# Mutations in an antibody Fv against the killer suppression protein HigA

## Starting design

The target was HigA, the killer suppression protein from an unclassified *Mesorhizobium*; the chain used may be one domain of it. The binder was an antibody Fv with a heavy chain (HC) and a light chain (LC). Every structure and outcome below was computed; no binding was measured, so statements about affinity are predictions.

Target sequence: MELAFNRIALRRLCESSIAMEDEFGLDVAKALMALLAELRAADCIDDLPDVDMTPTKGLGQSTSIQVTAGVFLKIQVNHTTPPMDASQAILWGKVSRIKIMDISDER

Starting binder sequence: VH: QVQLVQSGAEVAKPGTSVKLSCKASGYTFAGASVQWVKQRPGQGLEWIGTIIPGLDIIGYAQKFQGKATLTADKSSKTVYMHLSSLASEDSAVYYCARSESFYSRSIAYWGQGTSVTVSS VL: DIVMTQSHLSMSTSLGDPVSITCKASQDIFNFLAWYQQKPGQSPRRLIYSASKRAIGVPDRFTGSGAGTDFTFTISSVQAEDLAVYYCQQRFSSTSTFGGGTKLEIK

Residues are numbered sequentially along each chain. In the starting model, HC CDR-H3 supplied much of the interface. F102 lay against target A31, A34 and L35, and Y103 against L35, L48, P49, V51 and I65. The backbone of R105 hydrogen-bonded to D50, and its side chain to the backbone of S64. In CDR-H2, L55 touched A31 and made a backbone hydrogen bond to K30, while I57 met D27. On the LC, F32 touched Q66 and F72, F92 touched G70 and F72, and R46 and K53 formed salt bridges with D50 and D52.

## 1. Trial 1: LC S93G

This mutation replaced a small polar residue in CDR-L3 with glycine. The variant was superior to the starting design by the score and became the parent. Position 93 made only slight contact with target A69 before and after. The gains were elsewhere: the side chains of HC S104 and LC N31 hydrogen-bonded to the backbones of D50 and M53, and HC R105 reached Q66. Glycine's small size and flexibility may have let the loops settle, though the local contacts do not show this.

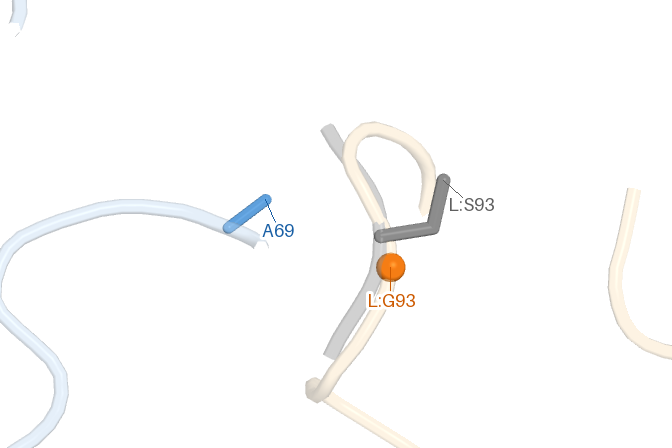
LC S93G in close-up, with the old side chain in gray, the new residue in orange and target A69 in blue. Dashes in these pictures mark polar contacts in a single prediction; a bond that most other predictions lack is treated as absent in the text.

## 2. Trial 2: HC R105I

Here a long, charged CDR-H3 residue became a branched aliphatic one. Predicted binding was weaker, and the parent was kept. The parent's R105 made a backbone hydrogen bond to D52 and touched Q66. I105 kept that bond, but its side chain met D52 instead, and HC Y103 lost a hydrogen bond to E38. Isoleucine's smaller size may have filled this spot less well.

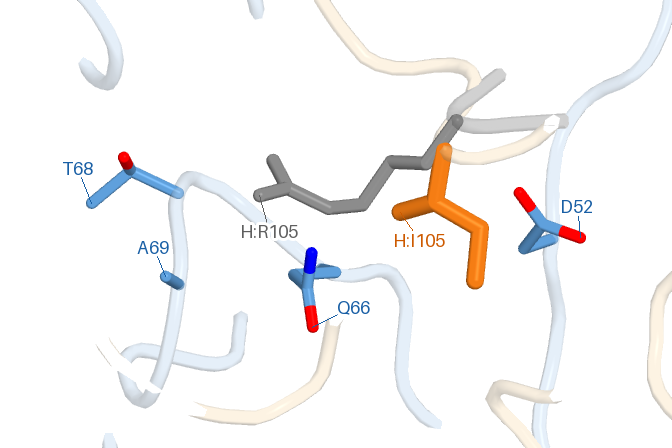
HC R105I beside target residues D52, Q66, T68 and A69.

## 3. Trial 3: HC F102L / LC S94V

One mutation shortened an aromatic residue in CDR-H3; the other made a CDR-L3 serine hydrophobic. The pair was expected to reduce affinity greatly, and the parent stood. F102 had lain against A31, A34 and L35, whereas S94 had only grazed A69. Neither new side chain could be placed reliably. Leucine offers less surface than phenylalanine, a plausible cost at 102, but the trial cannot divide the loss between the two mutations.

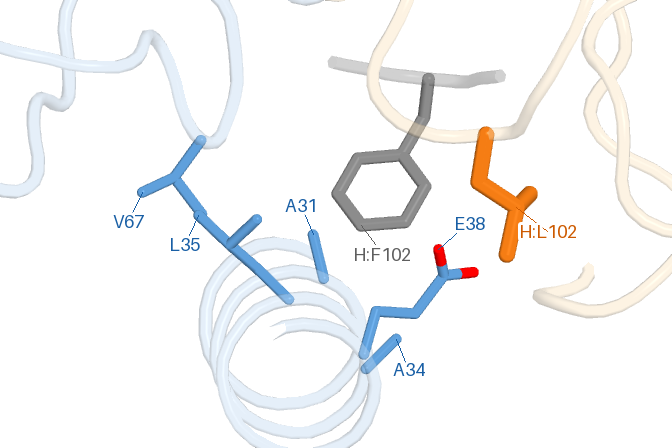
HC F102L laid onto the parent's pose, near target residues A31, A34, L35, E38 and V67.

## 4. Trial 4: HC R105F

Position 105 was mutated again, this time from arginine to phenylalanine. The variant was far superior by the score and became the new parent. F105 kept the backbone hydrogen bond to D52 and rested against D52 rather than Q66. HC F102 gained contact with E38 but lost A31, and the hydrogen bond from Y103 to E38 disappeared. Isoleucine had made the same direct contacts, so these do not explain the difference; the larger aromatic ring may be what suited the site.

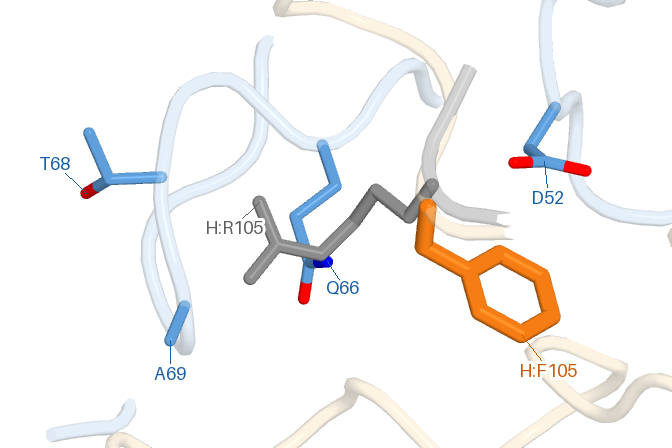
HC R105F beside target residues D52, Q66, T68 and A69.

## 5. Trial 5: HC E100D / LC F92S

This pair shortened an acidic residue in CDR-H3 and replaced a CDR-L3 phenylalanine with serine. Predicted binding was much weaker, so the parent remained. E100 had touched P49 and D50, its negative charge close to that of D50. F92 had shared a backbone-to-backbone hydrogen bond with G70 and covered F72. Neither replacement had a dependable position in the model. Serine lacks the aromatic surface to cover F72, which may have contributed, but the effects were not separated.

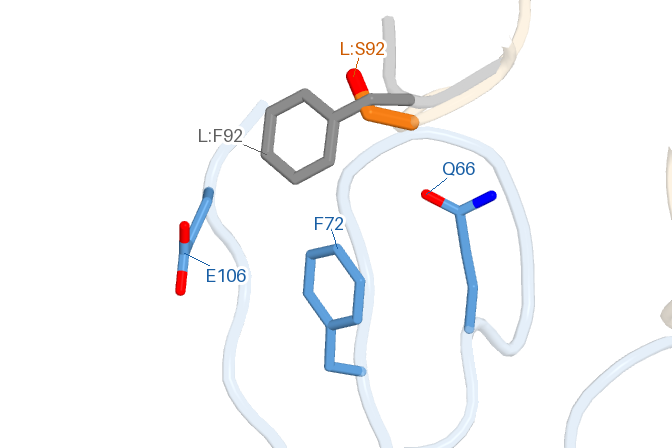
LC F92S laid onto the parent's pose, near target residues Q66, F72 and E106.

## 6. Trial 6: HC F105Q

The phenylalanine at 105 was exchanged for glutamine, which is polar and uncharged. This was expected to reduce affinity by a large margin, and the parent was retained. The backbone hydrogen bond to D52 survived, but the side chain's contact with D52 did not. HC F102 also lost E38, while LC N31 gained contact with T54. The surviving bond was evidently not enough in the prediction, and the missing aromatic surface is a likely reason.

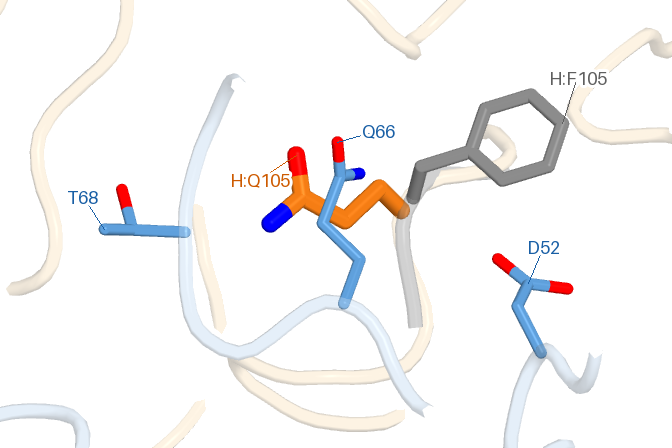
HC F105Q beside target residues D52, Q66 and T68.

## 7. Trial 7: LC G93P

The glycine at 93 was replaced with proline. The variant was far inferior by the score, and the parent did not change. P93 gained a backbone-to-backbone hydrogen bond with G70, where G93 had only brushed A69. Several other contacts vanished: HC L55 with A34, LC F30 with T54, and the backbone hydrogen bond from LC R91 to Q66. Proline's rigidity may have disturbed the loop.

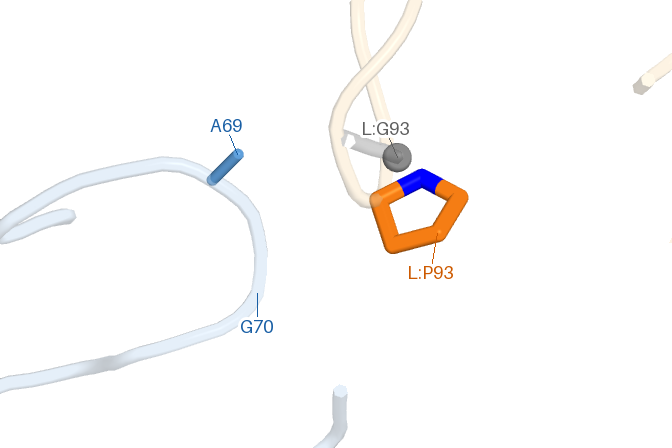
LC G93P beside target residues A69 and G70.

## 8. Trial 8: HC T28D / HC G31D

Two aspartates were introduced together in CDR-H1. Predicted binding fell sharply, and the parent was left in place. Neither T28 nor G31 had held a stable contact with the target, and neither aspartate could be positioned with confidence. The contacts therefore do not explain the result. Added negative charge may be unwelcome near a target surface rich in acids, but that remains a guess.

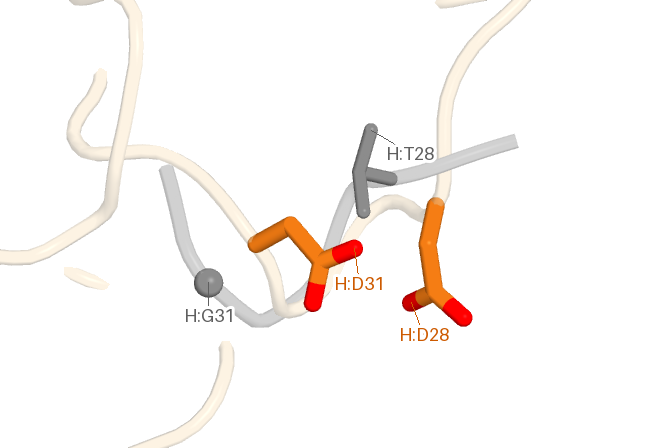
HC T28D and G31D laid onto the parent's pose, with no target residue close enough to be drawn.

## 9. Trial 9: HC F105V

Valine, small and branched, took the place of phenylalanine at 105. The change was expected to reduce affinity strongly, and the parent was kept. F105 had combined a backbone hydrogen bond to D52 with side-chain contact on the same residue. No reliable contacts could be assigned to V105. Valine is much smaller and has no ring, which may have left this part of the interface underfilled.

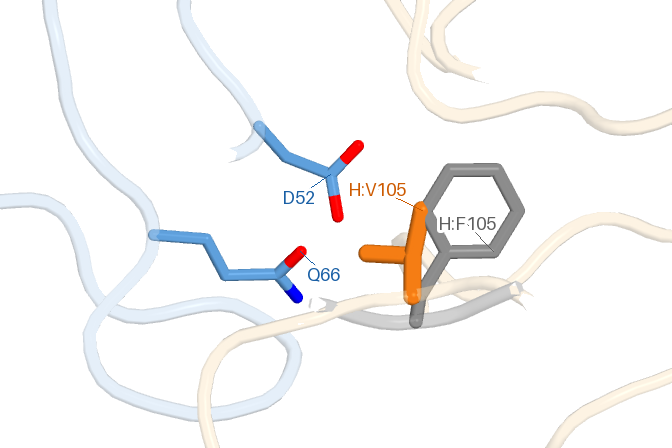
HC F105V beside target residues D52 and Q66.

## 10. Trial 10: LC N31Y

This mutation put a bulky aromatic residue in CDR-L1. Predicted binding was weaker, and the parent carried on. The side chain of N31 had hydrogen-bonded to the backbone of M53. That of Y31 made such bonds to D52, M53, T54 and S64, and also touched D52, M53 and T54. Despite these additions, LC F30 and F32 both lost T54. Tyrosine's bulk may have displaced its neighbors at a net cost.

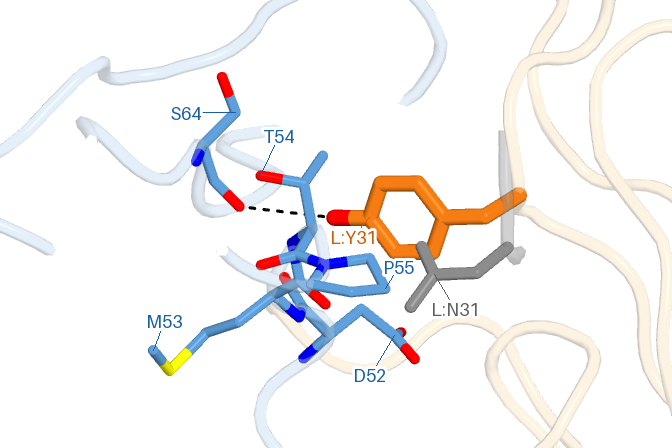
LC N31Y beside target residues D52, M53, T54, P55 and S64.

## 11. Trial 11: HC F102M / LC S94K

Methionine replaced the CDR-H3 phenylalanine, while lysine entered CDR-L3. The pair was far inferior by the score, and the parent persisted. F102 had touched A34, L35 and E38; M102 kept only A34. Position 94 made slight contact with A69 either way. New contacts appeared elsewhere: the side chain of HC S101 hydrogen-bonded to the backbone of P49, and HC Y103 touched E38 and shared a backbone-to-backbone hydrogen bond with D52. Loss of the aromatic ring at 102 is a plausible cause, but K94 was not tested separately.

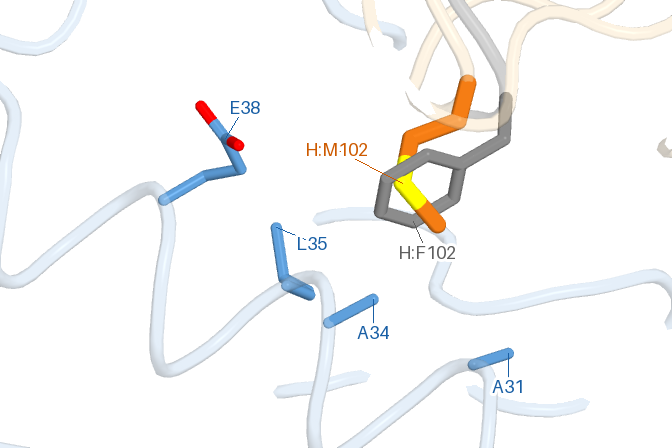
HC F102M beside target residues A31, A34, L35 and E38.

## 12. Trial 12: HC Y103F

This mutation removed a single hydroxyl group from CDR-H3. Even so, it was expected to reduce affinity greatly, and the parent was unchanged. Y103 had touched L35, L48, P49 and V51; F103 kept all four and added E38. The listed contacts thus give no explanation. Since only the hydroxyl differed, its polarity presumably mattered in some way they do not reveal.

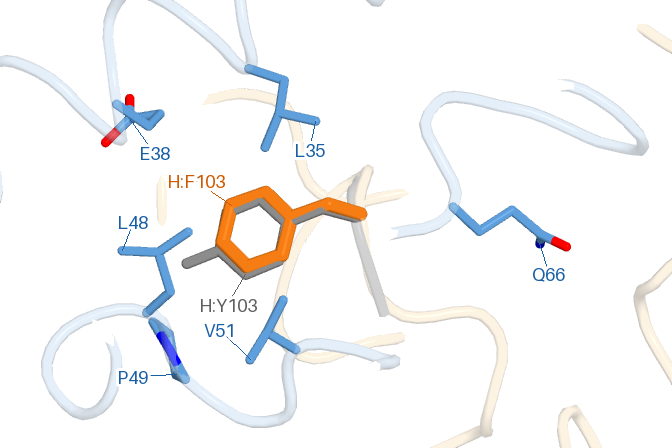
HC Y103F beside target residues L35, E38, L48, P49, V51 and Q66.

## 13. Trial 13: HC E100F / LC Y49K

An acidic CDR-H3 residue became aromatic, and a framework tyrosine became lysine. Predicted binding was weaker, and the parent held. F100 kept contact with D50 but lost P49. K49 added a salt bridge to D50 and side-chain hydrogen bonds to the backbones of D50 and V51, where Y49 had only touched D50. HC S104 gained a hydrogen bond to D50, and F105 reached T68. These gains do not account for the poorer outcome, and the two mutations cannot be judged apart.

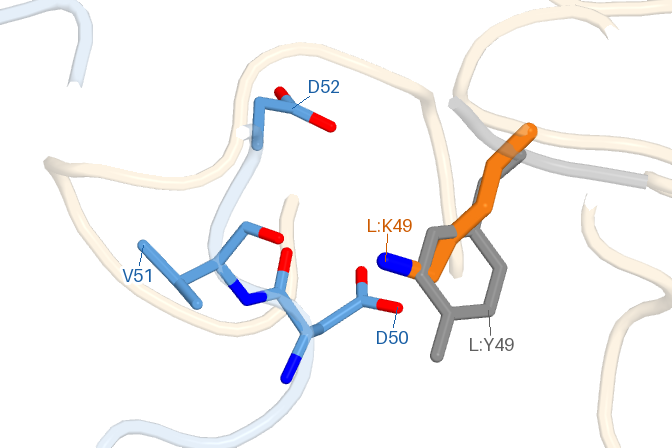
LC Y49K beside target residues D50, V51 and D52.

## 14. Trial 14: HC F105M / LC N31M

Methionine was placed at two positions, one in CDR-H3 and one in CDR-L1. The variant was far inferior by the score, leaving the parent as it was. M105 lost the backbone hydrogen bond to D52 and only skimmed D52 and Q66. M31 touched D52, M53 and T54 but could not keep asparagine's side-chain hydrogen bond to the backbone of M53. HC F102 lost E38, and LC F30 lost T54. Methionine lacks both phenylalanine's ring and asparagine's polar group, though the share of each mutation is unknown.

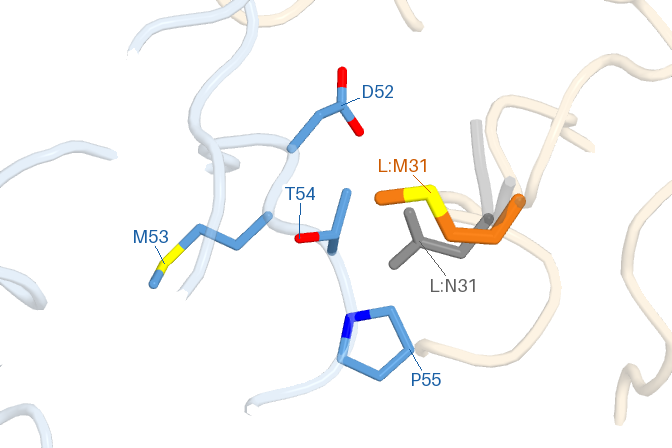
LC N31M beside target residues D52, M53, T54 and P55.

## 15. Trial 15: HC L55D

A hydrophobic CDR-H2 residue was replaced with an acidic one. Predicted binding was much weaker, and the parent was not replaced. L55 had made a backbone hydrogen bond to K30 and covered A31 and A34. D55 could not be modelled there with confidence. A charged side chain is a poor match for two alanines, which probably outweighed any attraction to nearby K30.

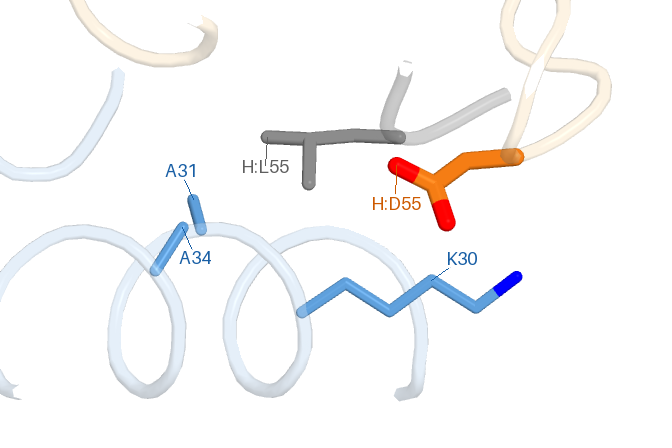
HC L55D beside target residues K30, A31 and A34.

## 16. Trial 16: LC F30R / LC F32L

Two CDR-L1 phenylalanines were changed together, one to arginine and the other to leucine. The pair was expected to enhance affinity and became the parent. F30 had touched T54; R30 touched T54 and F72 and formed a salt bridge with E106. L32 kept D52 and F72 but gave up F32's contacts with T54 and Q66. LC N31 gained T54. Opposite charges at R30 and E106 offer a plausible reason, but neither mutation was tested alone.

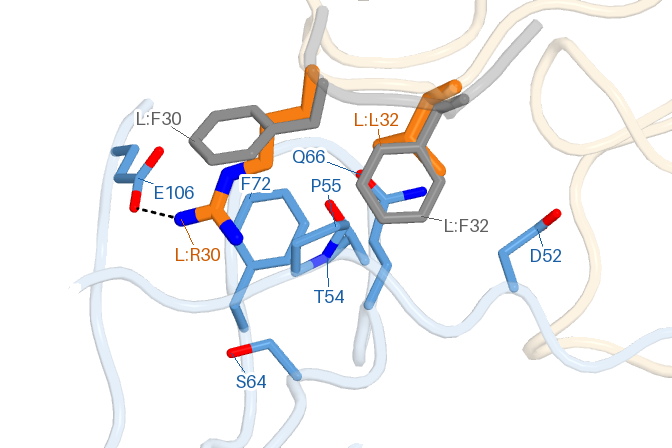
LC F30R and F32L beside target residues D52, T54, P55, S64, Q66, F72 and E106.

## 17. Trial 17: LC R91Q

This mutation removed a positive charge from CDR-L3. The variant was far inferior by the score, so the parent stayed. Residue 91 made the same backbone hydrogen bond to Q66 before and after, which leaves the loss unexplained by contacts. The missing charge may matter, but R91's side chain had no listed contact with the target.

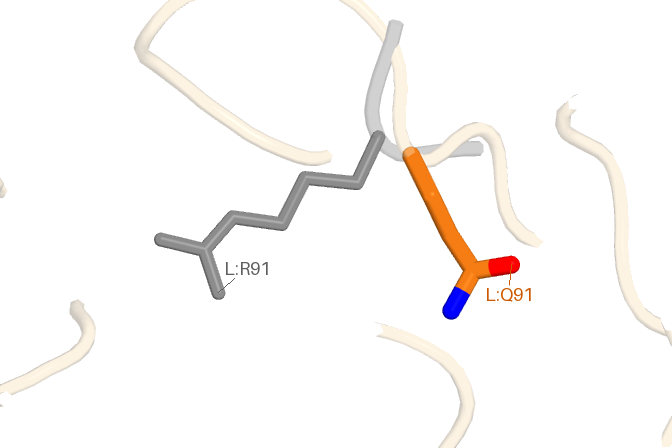
LC R91Q in close-up, with no target residue close enough to be drawn.

## Final design

The best design was the one from trial 16, carrying LC S93G, HC R105F and LC F30R/F32L. It was far superior to the starting design by the score, and its interface was modelled with confidence.

Final binder sequence: VH: QVQLVQSGAEVAKPGTSVKLSCKASGYTFAGASVQWVKQRPGQGLEWIGTIIPGLDIIGYAQKFQGKATLTADKSSKTVYMHLSSLASEDSAVYYCARSESFYSFSIAYWGQGTSVTVSS VL: DIVMTQSHLSMSTSLGDPVSITCKASQDIRNLLAWYQQKPGQSPRRLIYSASKRAIGVPDRFTGSGAGTDFTFTISSVQAEDLAVYYCQQRFGSTSTFGGGTKLEIK

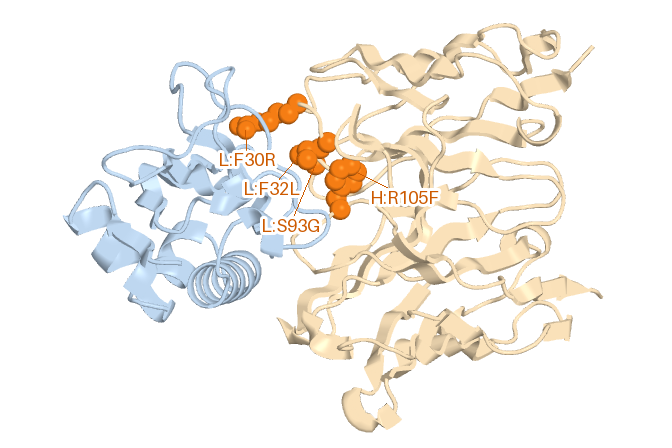
The whole final complex, with the target in pale blue, the binder in pale orange and the side chains that differ from the start as orange spheres.

## What this target wants from a binder

The predictions favor a CDR-H3 that presents aromatic residues. At HC 105, beside D52, phenylalanine surpassed arginine, while isoleucine, glutamine and valine all fell short; methionine also did, but alongside another mutation. HC 103 should stay tyrosine, since even phenylalanine was much worse. Phenylalanine at HC 102 suits the A34, L35 and E38 surface, although leucine and methionine were tried only with changes at LC 94. At HC 55, a hydrophobic leucine fits A31 and A34, and aspartate should be avoided.

On the LC, position 93 favors glycine over serine and especially over proline. Asparagine at 31 is preferred to tyrosine, so more contacts did not mean a better prediction. Arginine at 30, facing E106, and leucine at 32 are favored as a pair. Arginine at 91 is worth keeping, for reasons the contacts leave open. Phenylalanine at 92 covers F72, but its replacement was tested only together with HC E100D.

The target's acids, D50, D52 and E106, make positive charge attractive where it can pair with them, as R46 does with D50. The Y49K result, confounded by E100F, warns that a new salt bridge may not be enough. Paired aspartates in CDR-H1 are best avoided.